The binder covers a patch of helices and loops where methionine, phenylalanine and alanine side chains lie among acidic residues. This surface belongs to the target, a co-chaperone DjlA N-terminal domain-containing protein from Rhodobacterales, and the binder is a 125-residue nanobody. All structures and effects on binding here are computed, not measured.

Target sequence: MIDALRSLFRPDAAPRSEVSADVAVAALLVDAARADDQYKPEERRAVVALLEHMFGLEHPEAELLCEKGEAAQAAAADIVRFTRVVKFAMEEDERIRLMEALWEIVLIDRDRDPEEDALLRRLAPLLAVSDHDSALGRQRVLARLAAG

Starting nanobody: QVQLVESGGGSVQAGGSLRLSCAASGKIDLRRLVGWFRQAPGKEREGVAALSSIASRIYYADSVKGRFTVSLDNAKNTVYLQMNSLKPEDTALYYCAALRSLFGKYRDPESYAYWGQGTQVTVSA

Folding the sequences together gives this model.
């Protein structure tokens, strides 16, 4: 009986604290990497590398952040929890940089599913990133991949 | 116009404590990121501690871990550095600094856009 009452008043029914901005960024990158129902080791390495670069982290720190992002993404009902944090906690240039990183994850796999492009086009407005800025970010990623 | 003002420096004997404050004016939101740096005579400026409550990130230099604590009073837009068990090696000019971006190396002084004038901390043997 007491356990049933505690279940009714569990913190899930109270105001939830938002995930931190670093976890929200990691969760969104992981979500993009999982978009085709495969989460390949090369995509995970790319997520970790992006976290290292974007946050100036040592590899073990970026690895731990990636793990937090994986857990958060797996536990979430949808991505709105994370896009809300990004939209309200991050400046425009930061959101555009994140949008470009999302394109980098999606474009690294040459067997790209059209669903991944559709996902990112839906994500841009949720991050308060214009279609123009998202497309520019995508083109910067393609140019880097062509160079290398 | 943006200003960071440090206070709380002074002289203390080894083993003592000091609490530094950094108050921001203008449009600086210290919840995004604030860092503490120090520069001893003849040495390069080094990162001491950094805090972003928005990104839930905290950093301490190895030389100060367990002795120094950074904290934020959001209502006063003021960050504190509590310095305990002070050593003569902690003698330096201490600076508060703020980032404009959540992205970047928190340990690197070149990542910070806004700087205070500094407050002197002197620790006698």
């Amino acid at each position: 009986m007491i356990d049933a009452l505690r279940s009714l008043f569990r913190p899930d029914a109270a105001p939830r604290s938002e995930v931190s901005a670093d976890v929200a960024v990691a969760a969104l990158l992981v979500d993009a990497a999982r978009a085709d129902d495969q989460y390949k080791p090369e995509e995970r390495r790319a997520v970790v590398a992006l976290l290292e670069h974007m946050f100036g982290l040592e590899h073990p720190e970026a690895e731990l952040l990636c793990e937090k992002g994986e857990a958060a993404q797996a536990a979430a009902a949808d991505i709105v929890r994370f896009t809300r944090v990004v939209k309200f906690a991050m400046e425009e240039d930061e959101r555009i940089r994140l949008m470009e990183a999302l394109w980098e994850i999606v474009l690294i796999d040459r067997d790209r599913d059209p669903e991944e492009d559709a996902l990112l086009r839906r994500l841009a407005p949720l991050l308060a990133v214009s279609d123009h800025d998202s497309a520019l970010g995508r083109q910067r990623v393609l140019a880097r991949l062509a160079a290398g | 116009q943006v200003q960071l003002v440090e206070s709380g420096g002074g002289s203390v004997q080894a083993g003592g404590s000091l609490r530094l404050s950094c108050a921001a004016s203008g449009k600086i939101d210290l919840r995004r990121l604030v860092g503490w740096f120090r520069q001893a005579p003849g040495k390069e400026r080094e990162g001491v501690a950094a805090l972003s409550s928005i990104a839930s990130r905290i950093y301490y230099a190895d030389s100060v871990k367990g002795r120094f604590t950074v904290s934020l009073d959001n209502a006063k837009n003021t960050v504190y550095l509590q310095m305990n068990s002070l050593k003569p090696e902690d003698t330096a000019l201490y600076y508060c600094a703020a980032l404009r971006s959540l992205f970047g190396k928190y340990r690197d002084p070149e990542s910070y856009a806004y700087w205070g004038q500094g407050t002197q901390v002197t620790v006698s043997a």

Numbering runs sequentially along each chain, without an antibody scheme. Every swap is in the nanobody, and each round is compared with the running best, initially the starting design.

What does S101G do in CDR3, where the serine only grazes the target's E94?

Result: The swap is predicted to be deleterious. Glycine still grazes E94, and the binder gains contacts elsewhere, including a salt bridge from R107 to the target's E58. These gains do not explain the decline.

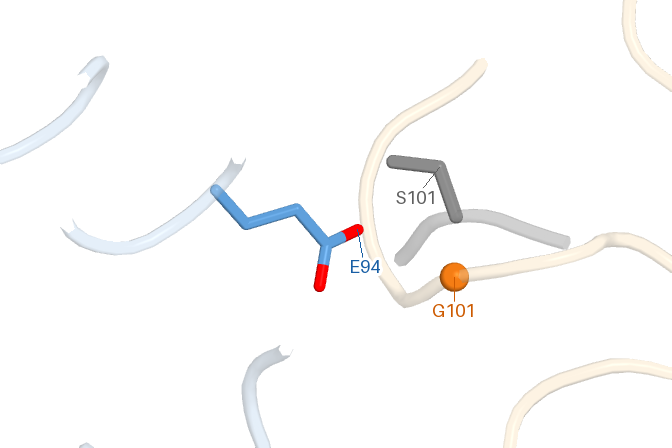
S101G near the target's E94, with the old side chain gray, the new one orange and the target blue. Dashes in these pictures mark polar contacts in a single prediction; the text counts only contacts that most of the models share.

R57 in CDR2 rests against the target's F55 and hydrogen-bonds to its backbone. How does R57Y fare?

Result: Predicted affinity decreases sharply, and no reliable complex emerges. A rigid, neutral ring probably cannot replace arginine's flexible reach and charged tip.

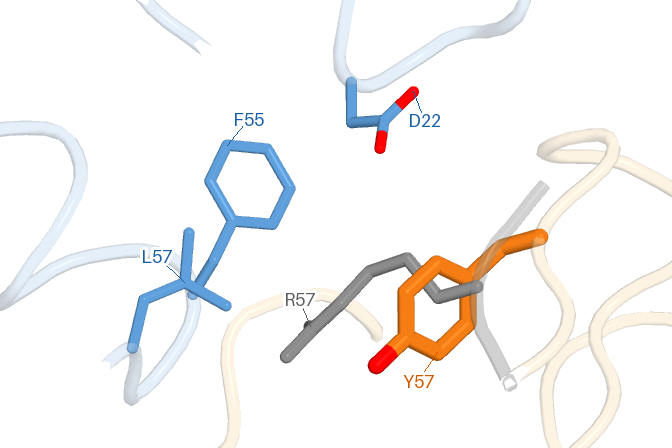
R57Y beside the target's D22, F55 and L57.

What about I54L, at a CDR2 residue that shares a backbone hydrogen bond with the target's A21?

Result: This is predicted to be harmful. Leucine keeps the bond and meets the target's A89, but the binder's R57 loses its hydrogen bond to F55 and leans on the target's L57. That loss may outweigh the added packing.

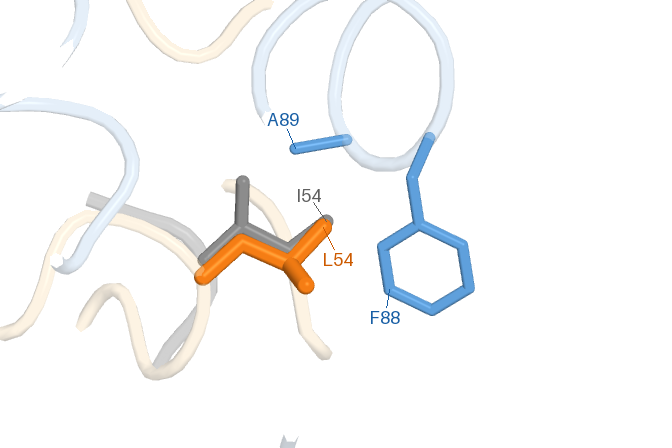
I54L near the target's F88 and A89, with the old binder laid onto the new pose.

R32 in CDR1 forms salt bridges with the target's E91 and E94 and hydrogen-bonds to the A89 backbone. In CDR3, L102 sits against E94 and bonds to it through the backbone, while G104 bonds backbone to backbone with M54. What follows from R32L+L102M+G104A?

Result: The set is predicted to be strongly deleterious, leaving the binder's placement uncertain. Losing the charge at 32 is a plausible cause, but the swaps cannot be separated here.

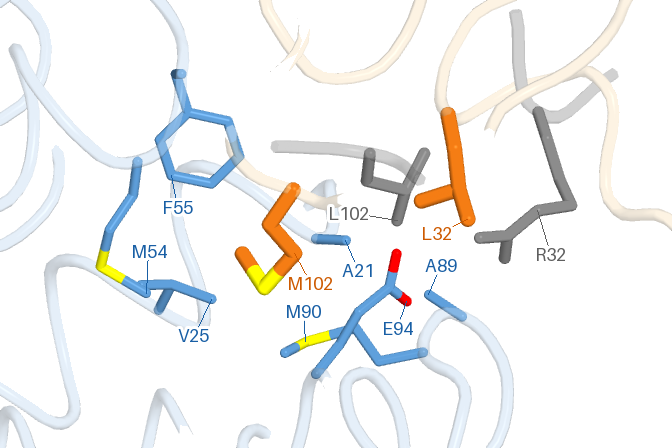
L102M and R32L among target residues including F55, A89, M90 and E94.

How does A55N+R57V+R107E turn out? The binder's A55 brushes the target's S20, A21 and D22, R57 holds F55, and R107 in CDR3 has no lasting contact.

Result: Predicted affinity decreases greatly, with no dependable binding geometry. Valine cannot make arginine's side-chain hydrogen bond, and two positive charges are lost near an acidic surface, though no single swap can be blamed.

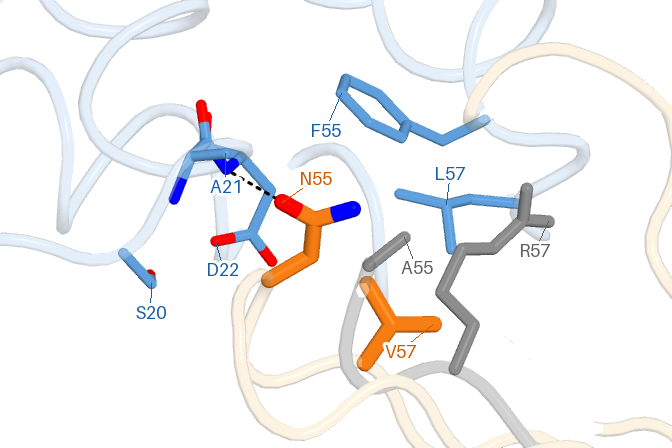
A55N and R57V near the target's S20, A21, D22, F55 and L57.

What happens with I54R, at the residue whose backbone pairs with the target's A21?

Result: The swap is predicted to be very harmful, and the binder finds no convincing position. A long, charged side chain likely suits the nonpolar surroundings of the target's F88 and A89 poorly.

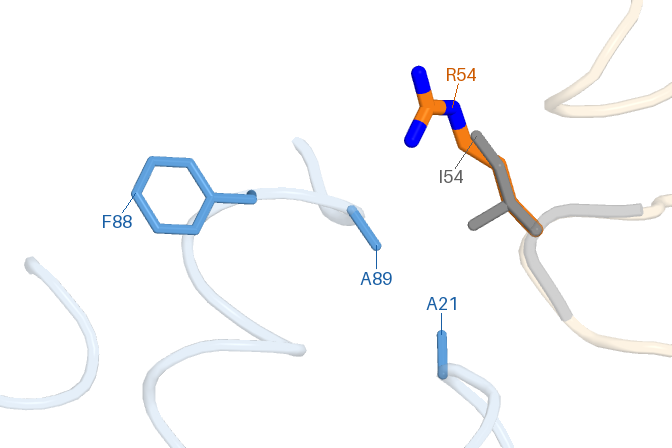
I54R beside the target's A21, F88 and A89.

S56 in CDR2 lightly touches the target's S20 and D22. What is the effect of S56K?

Result: A large decrease in affinity is predicted, and the modelled complex is unreliable. Lysine might seem a natural partner for D22, so the contacts offer no clear explanation.

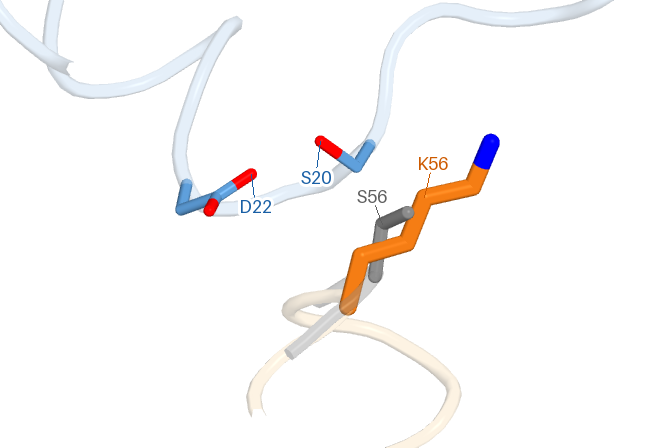
S56K near the target's S20 and D22.

F103 in CDR3 nestles among the target's M54, F55, M90, E94 and R97, its neighbor G104 bonds to M54, and A55 skims S20 through D22. What does A55S+F103N+G104R do?

Result: The combination is predicted to be highly deleterious, with no trustworthy placement. Trading a well-packed ring for a small polar amide probably costs much, although the bulk added at 104 or the swap at 55 could contribute.

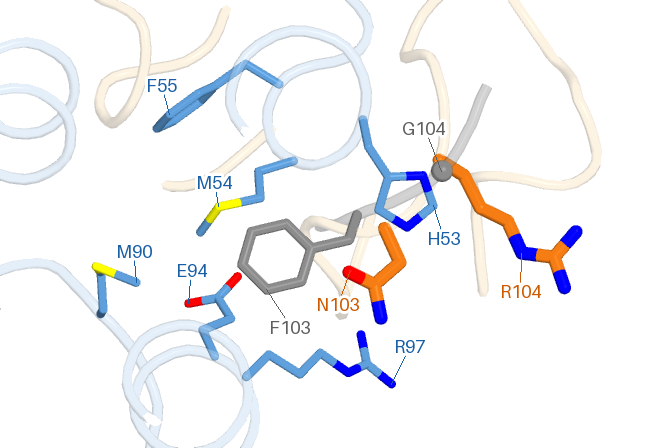
F103N and G104R among the target's H53, M54, F55, M90, E94 and R97.

What comes of R32A alone, at the arginine that grips the target's E91, E94 and A89 backbone?

Result: Predicted affinity decreases steeply, and the binder no longer settles clearly on the target. Alanine can form neither the salt bridges nor the side-chain hydrogen bond, which suggests that this arginine is an anchor.

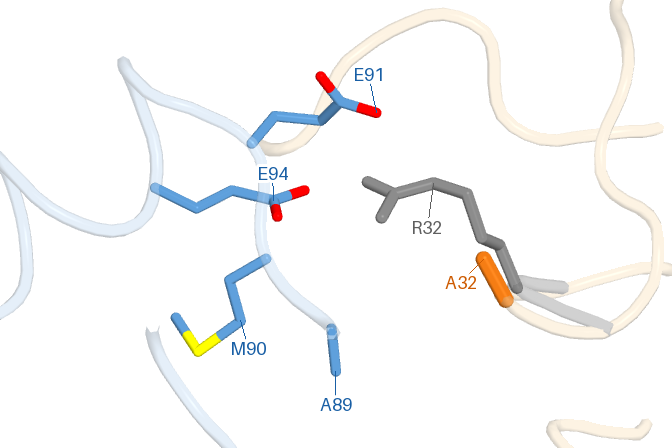
R32A laid onto the earlier design's pose, near the target's A89, M90, E91 and E94.

How does S53A+I54L+L102I fare? S53 in CDR2 makes no steady target contact, I54 bonds to A21, and L102 lies against E94 and bonds to it.

Result: Together these are predicted to be very harmful, and the arrangement of the complex is left in doubt. All are chemically mild swaps, and the contacts do not account for so large an effect.

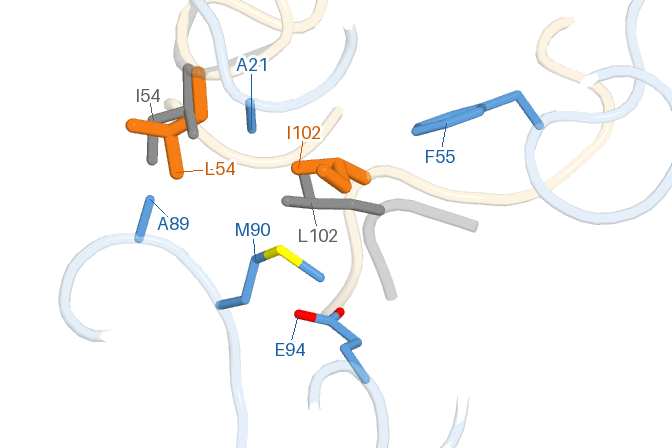
L102I and I54L laid onto the earlier design's pose, near the target's A21, F55, A89, M90 and E94.

And how does I54L+S101G+L102I fare, with I54 bonded to the target's A21, S101 grazing E94 and L102 bonded to E94?

Result: Predicted affinity increases, and this design becomes the running best. The binder shifts, keeping both backbone bonds. L54 now lies against the target's F88 and A89, and I102 against A21, F55, A89 and M90. The binder's R31 reaches F88, and R32 gains a bond to the F88 backbone while giving up its salt bridge to E94. R57 lets go of F55.

Broader nonpolar packing is the likely benefit. I54L and S101G were each predicted to be harmful alone, and the previous round shared two of these swaps, so the gain appears to depend on the combination. Perhaps glycine lets CDR3 adjust to the new fit.

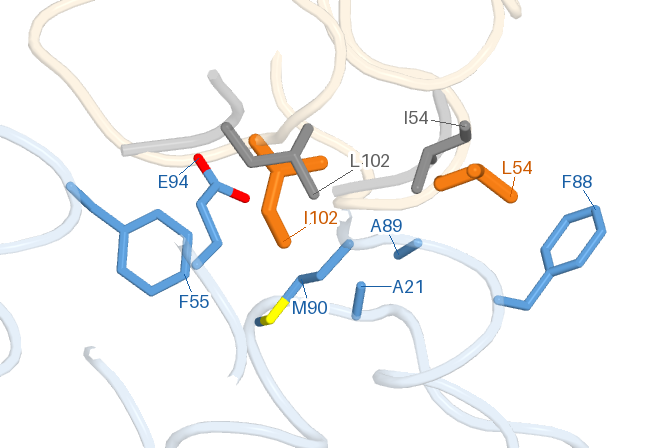
L102I and I54L with the target's A21, F55, F88, A89, M90 and E94.

In this running best, D29 in CDR1 just reaches the target's F88, S56 skims S20, and G104 bonds to M54. What does D29Y+S56K+G104H bring?

Result: The trio is predicted to be strongly deleterious, yielding no credible complex. S56K already fared badly alone in the starting design, and histidine may crowd the backbone contact at 104. The part played by D29Y is unknown.

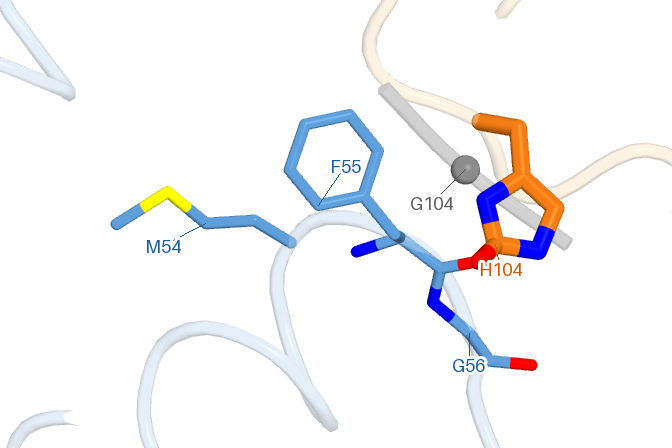
G104H next to the target's M54, F55 and G56.

The binder's R57 now forms a salt bridge with the target's D22 and rests on its L57. What does R57H change?

Result: Predicted affinity decreases. Histidine hydrogen-bonds to D22 and sits against D22 and F55, but the salt bridge is gone. As with tyrosine, a shorter, largely neutral side chain seems a poor substitute for arginine.

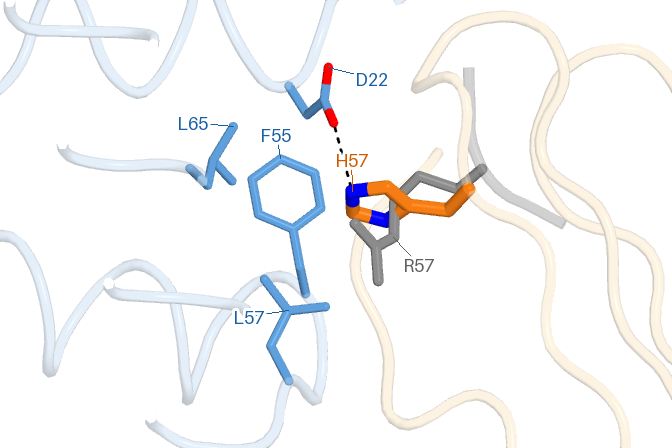
R57H among the target's D22, F55, L57 and L65.

What does S53A do by itself, at a CDR2 position with no lasting target contact?

Result: It is predicted to be helpful and joins the running best. Alanine also stays clear of the target, while the binder's K105 regains the contact with the target's G56 that it had at the start. The effect is presumably indirect, through loop shape. This swap was earlier part of a very harmful set, so context seems to matter.

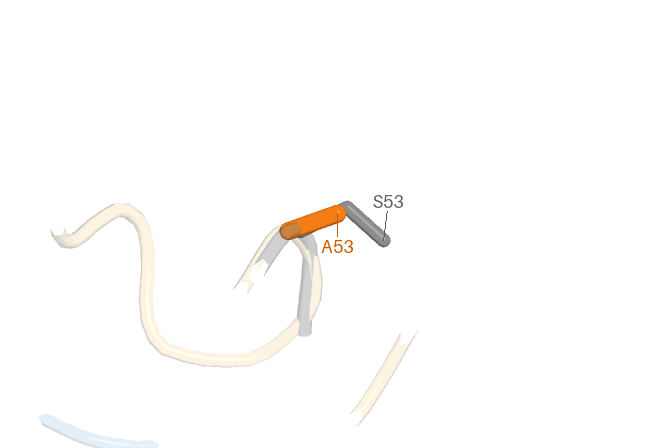
S53A, with no target residue close enough to be drawn.

R107 in CDR3 has no steady partner on the target. What is the outcome of R107L?

Result: The swap is predicted to be beneficial and is carried forward. Leucine makes no steady contact either, but the binder's R57 gains a salt bridge to the target's E61, and its Y59 hydrogen-bonds to and rests against that glutamate. These contacts may explain the gain, though how the swap brings them about is unclear.

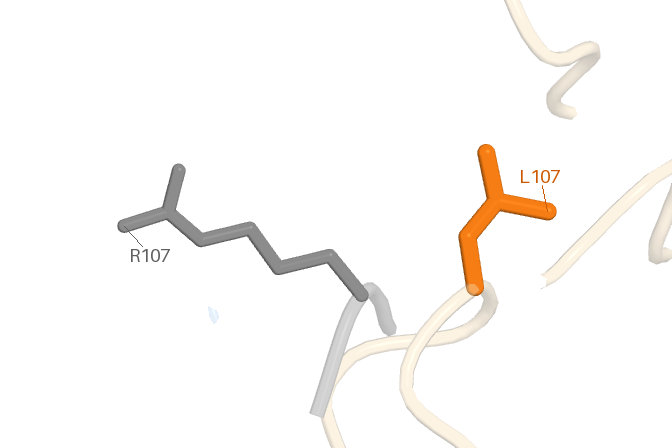
R107L, with no target residue near enough to appear.

How does S56D play out, where the serine only skims the target's S20?

Result: The change is predicted to be neutral, so serine stays. Aspartate skims S20 in the same way, and the binder's R32 picks up contact with the target's M90. This peripheral position may tolerate a short acid better than a long base, although lysine was tried in different backgrounds.

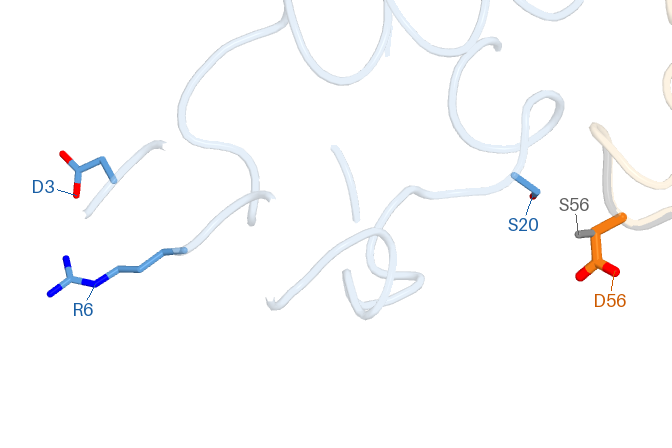
S56D near the target's D3, R6 and S20.

What about G104T, at the glycine whose backbone bonds to that of the target's M54?

Result: Predicted affinity decreases markedly. The backbone bond survives, but the binder's A55 comes away from the target's D22, and R57 and Y59 lose their polar links to E61. A branched side chain here probably nudges the binder enough to loosen CDR2. Every other replacement of this glycine also fared badly, though always alongside other swaps.

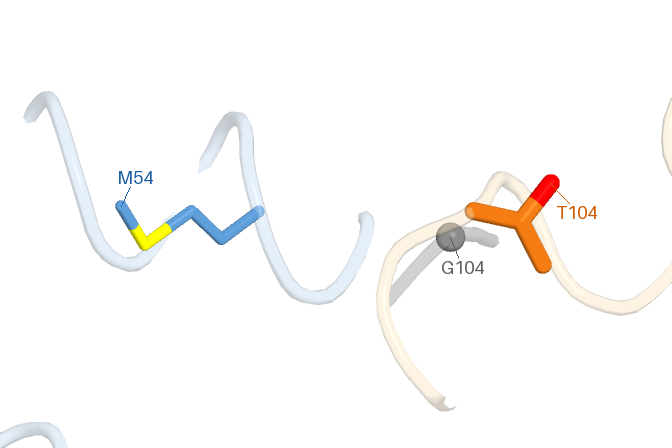
G104T beside the target's M54.

R31 in CDR1 lies against the target's F88. How does R31K compare?

Result: The swap is predicted to be harmless, with no gain, and arginine is kept. Lysine lies against F88 too, suggesting that either long side chain can supply this contact.

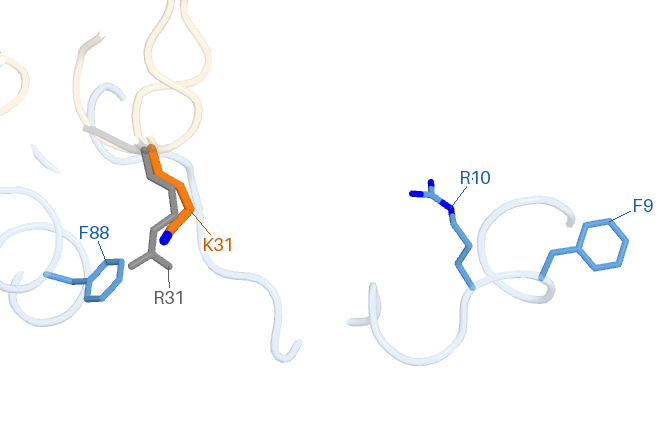
R31K near the target's F9, R10 and F88.

The best design overall carries S53A+I54L+S101G+L102I+R107L. Its predicted binding is far better than the starting design's, and its interface is modelled with confidence.

Final nanobody: QVQLVESGGGSVQAGGSLRLSCAASGKIDLRRLVGWFRQAPGKEREGVAALSALASRIYYADSVKGRFTVSLDNAKNTVYLQMNSLKPEDTALYYCAALRGIFGKYLDPESYAYWGQGTQVTVSA

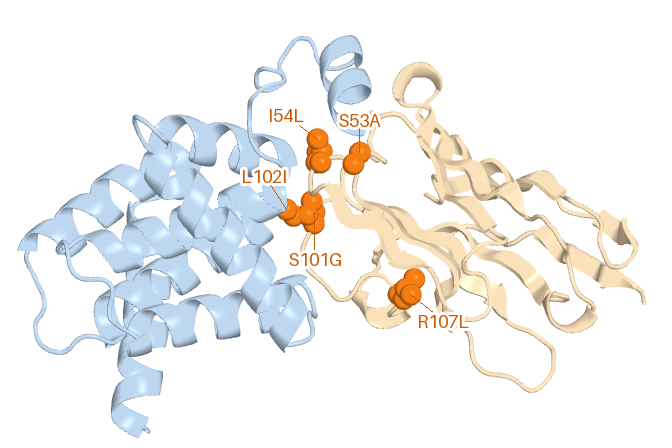
The whole final complex, with the target pale blue, the binder pale orange and the side chains that differ from the start as orange spheres.

What does this target want from a binder? The predictions favor a nonpolar center. The binder's F103 sits among the target's V25, M54, F55, M90, E94 and R97, while I102 and L54 cover A21, F55, F88, A89 and M90. That aliphatic pair is favored in company with G101. Backbone hydrogen bonds tie binder position 54 to A21, positions 102 and 103 to E94, and position 104, best left as glycine, to M54.

Around that center, the predictions favor arginines facing the target's acids: R32 and R100 at E91, and R57 at D22 and E61, supported by Y59. Position 31 accepts arginine or lysine against F88, and position 56 accepts serine or aspartate. Away from the target, alanine at 53 and leucine at 107 appear to help indirectly.

The changes to avoid, by these predictions, are removing the arginine at 32 or 57, putting arginine at 54 or lysine at 56, and adding a side chain at 104. Even mild swaps at 53, 54, 101 and 102 are best judged together, since their predicted effects depend on one another.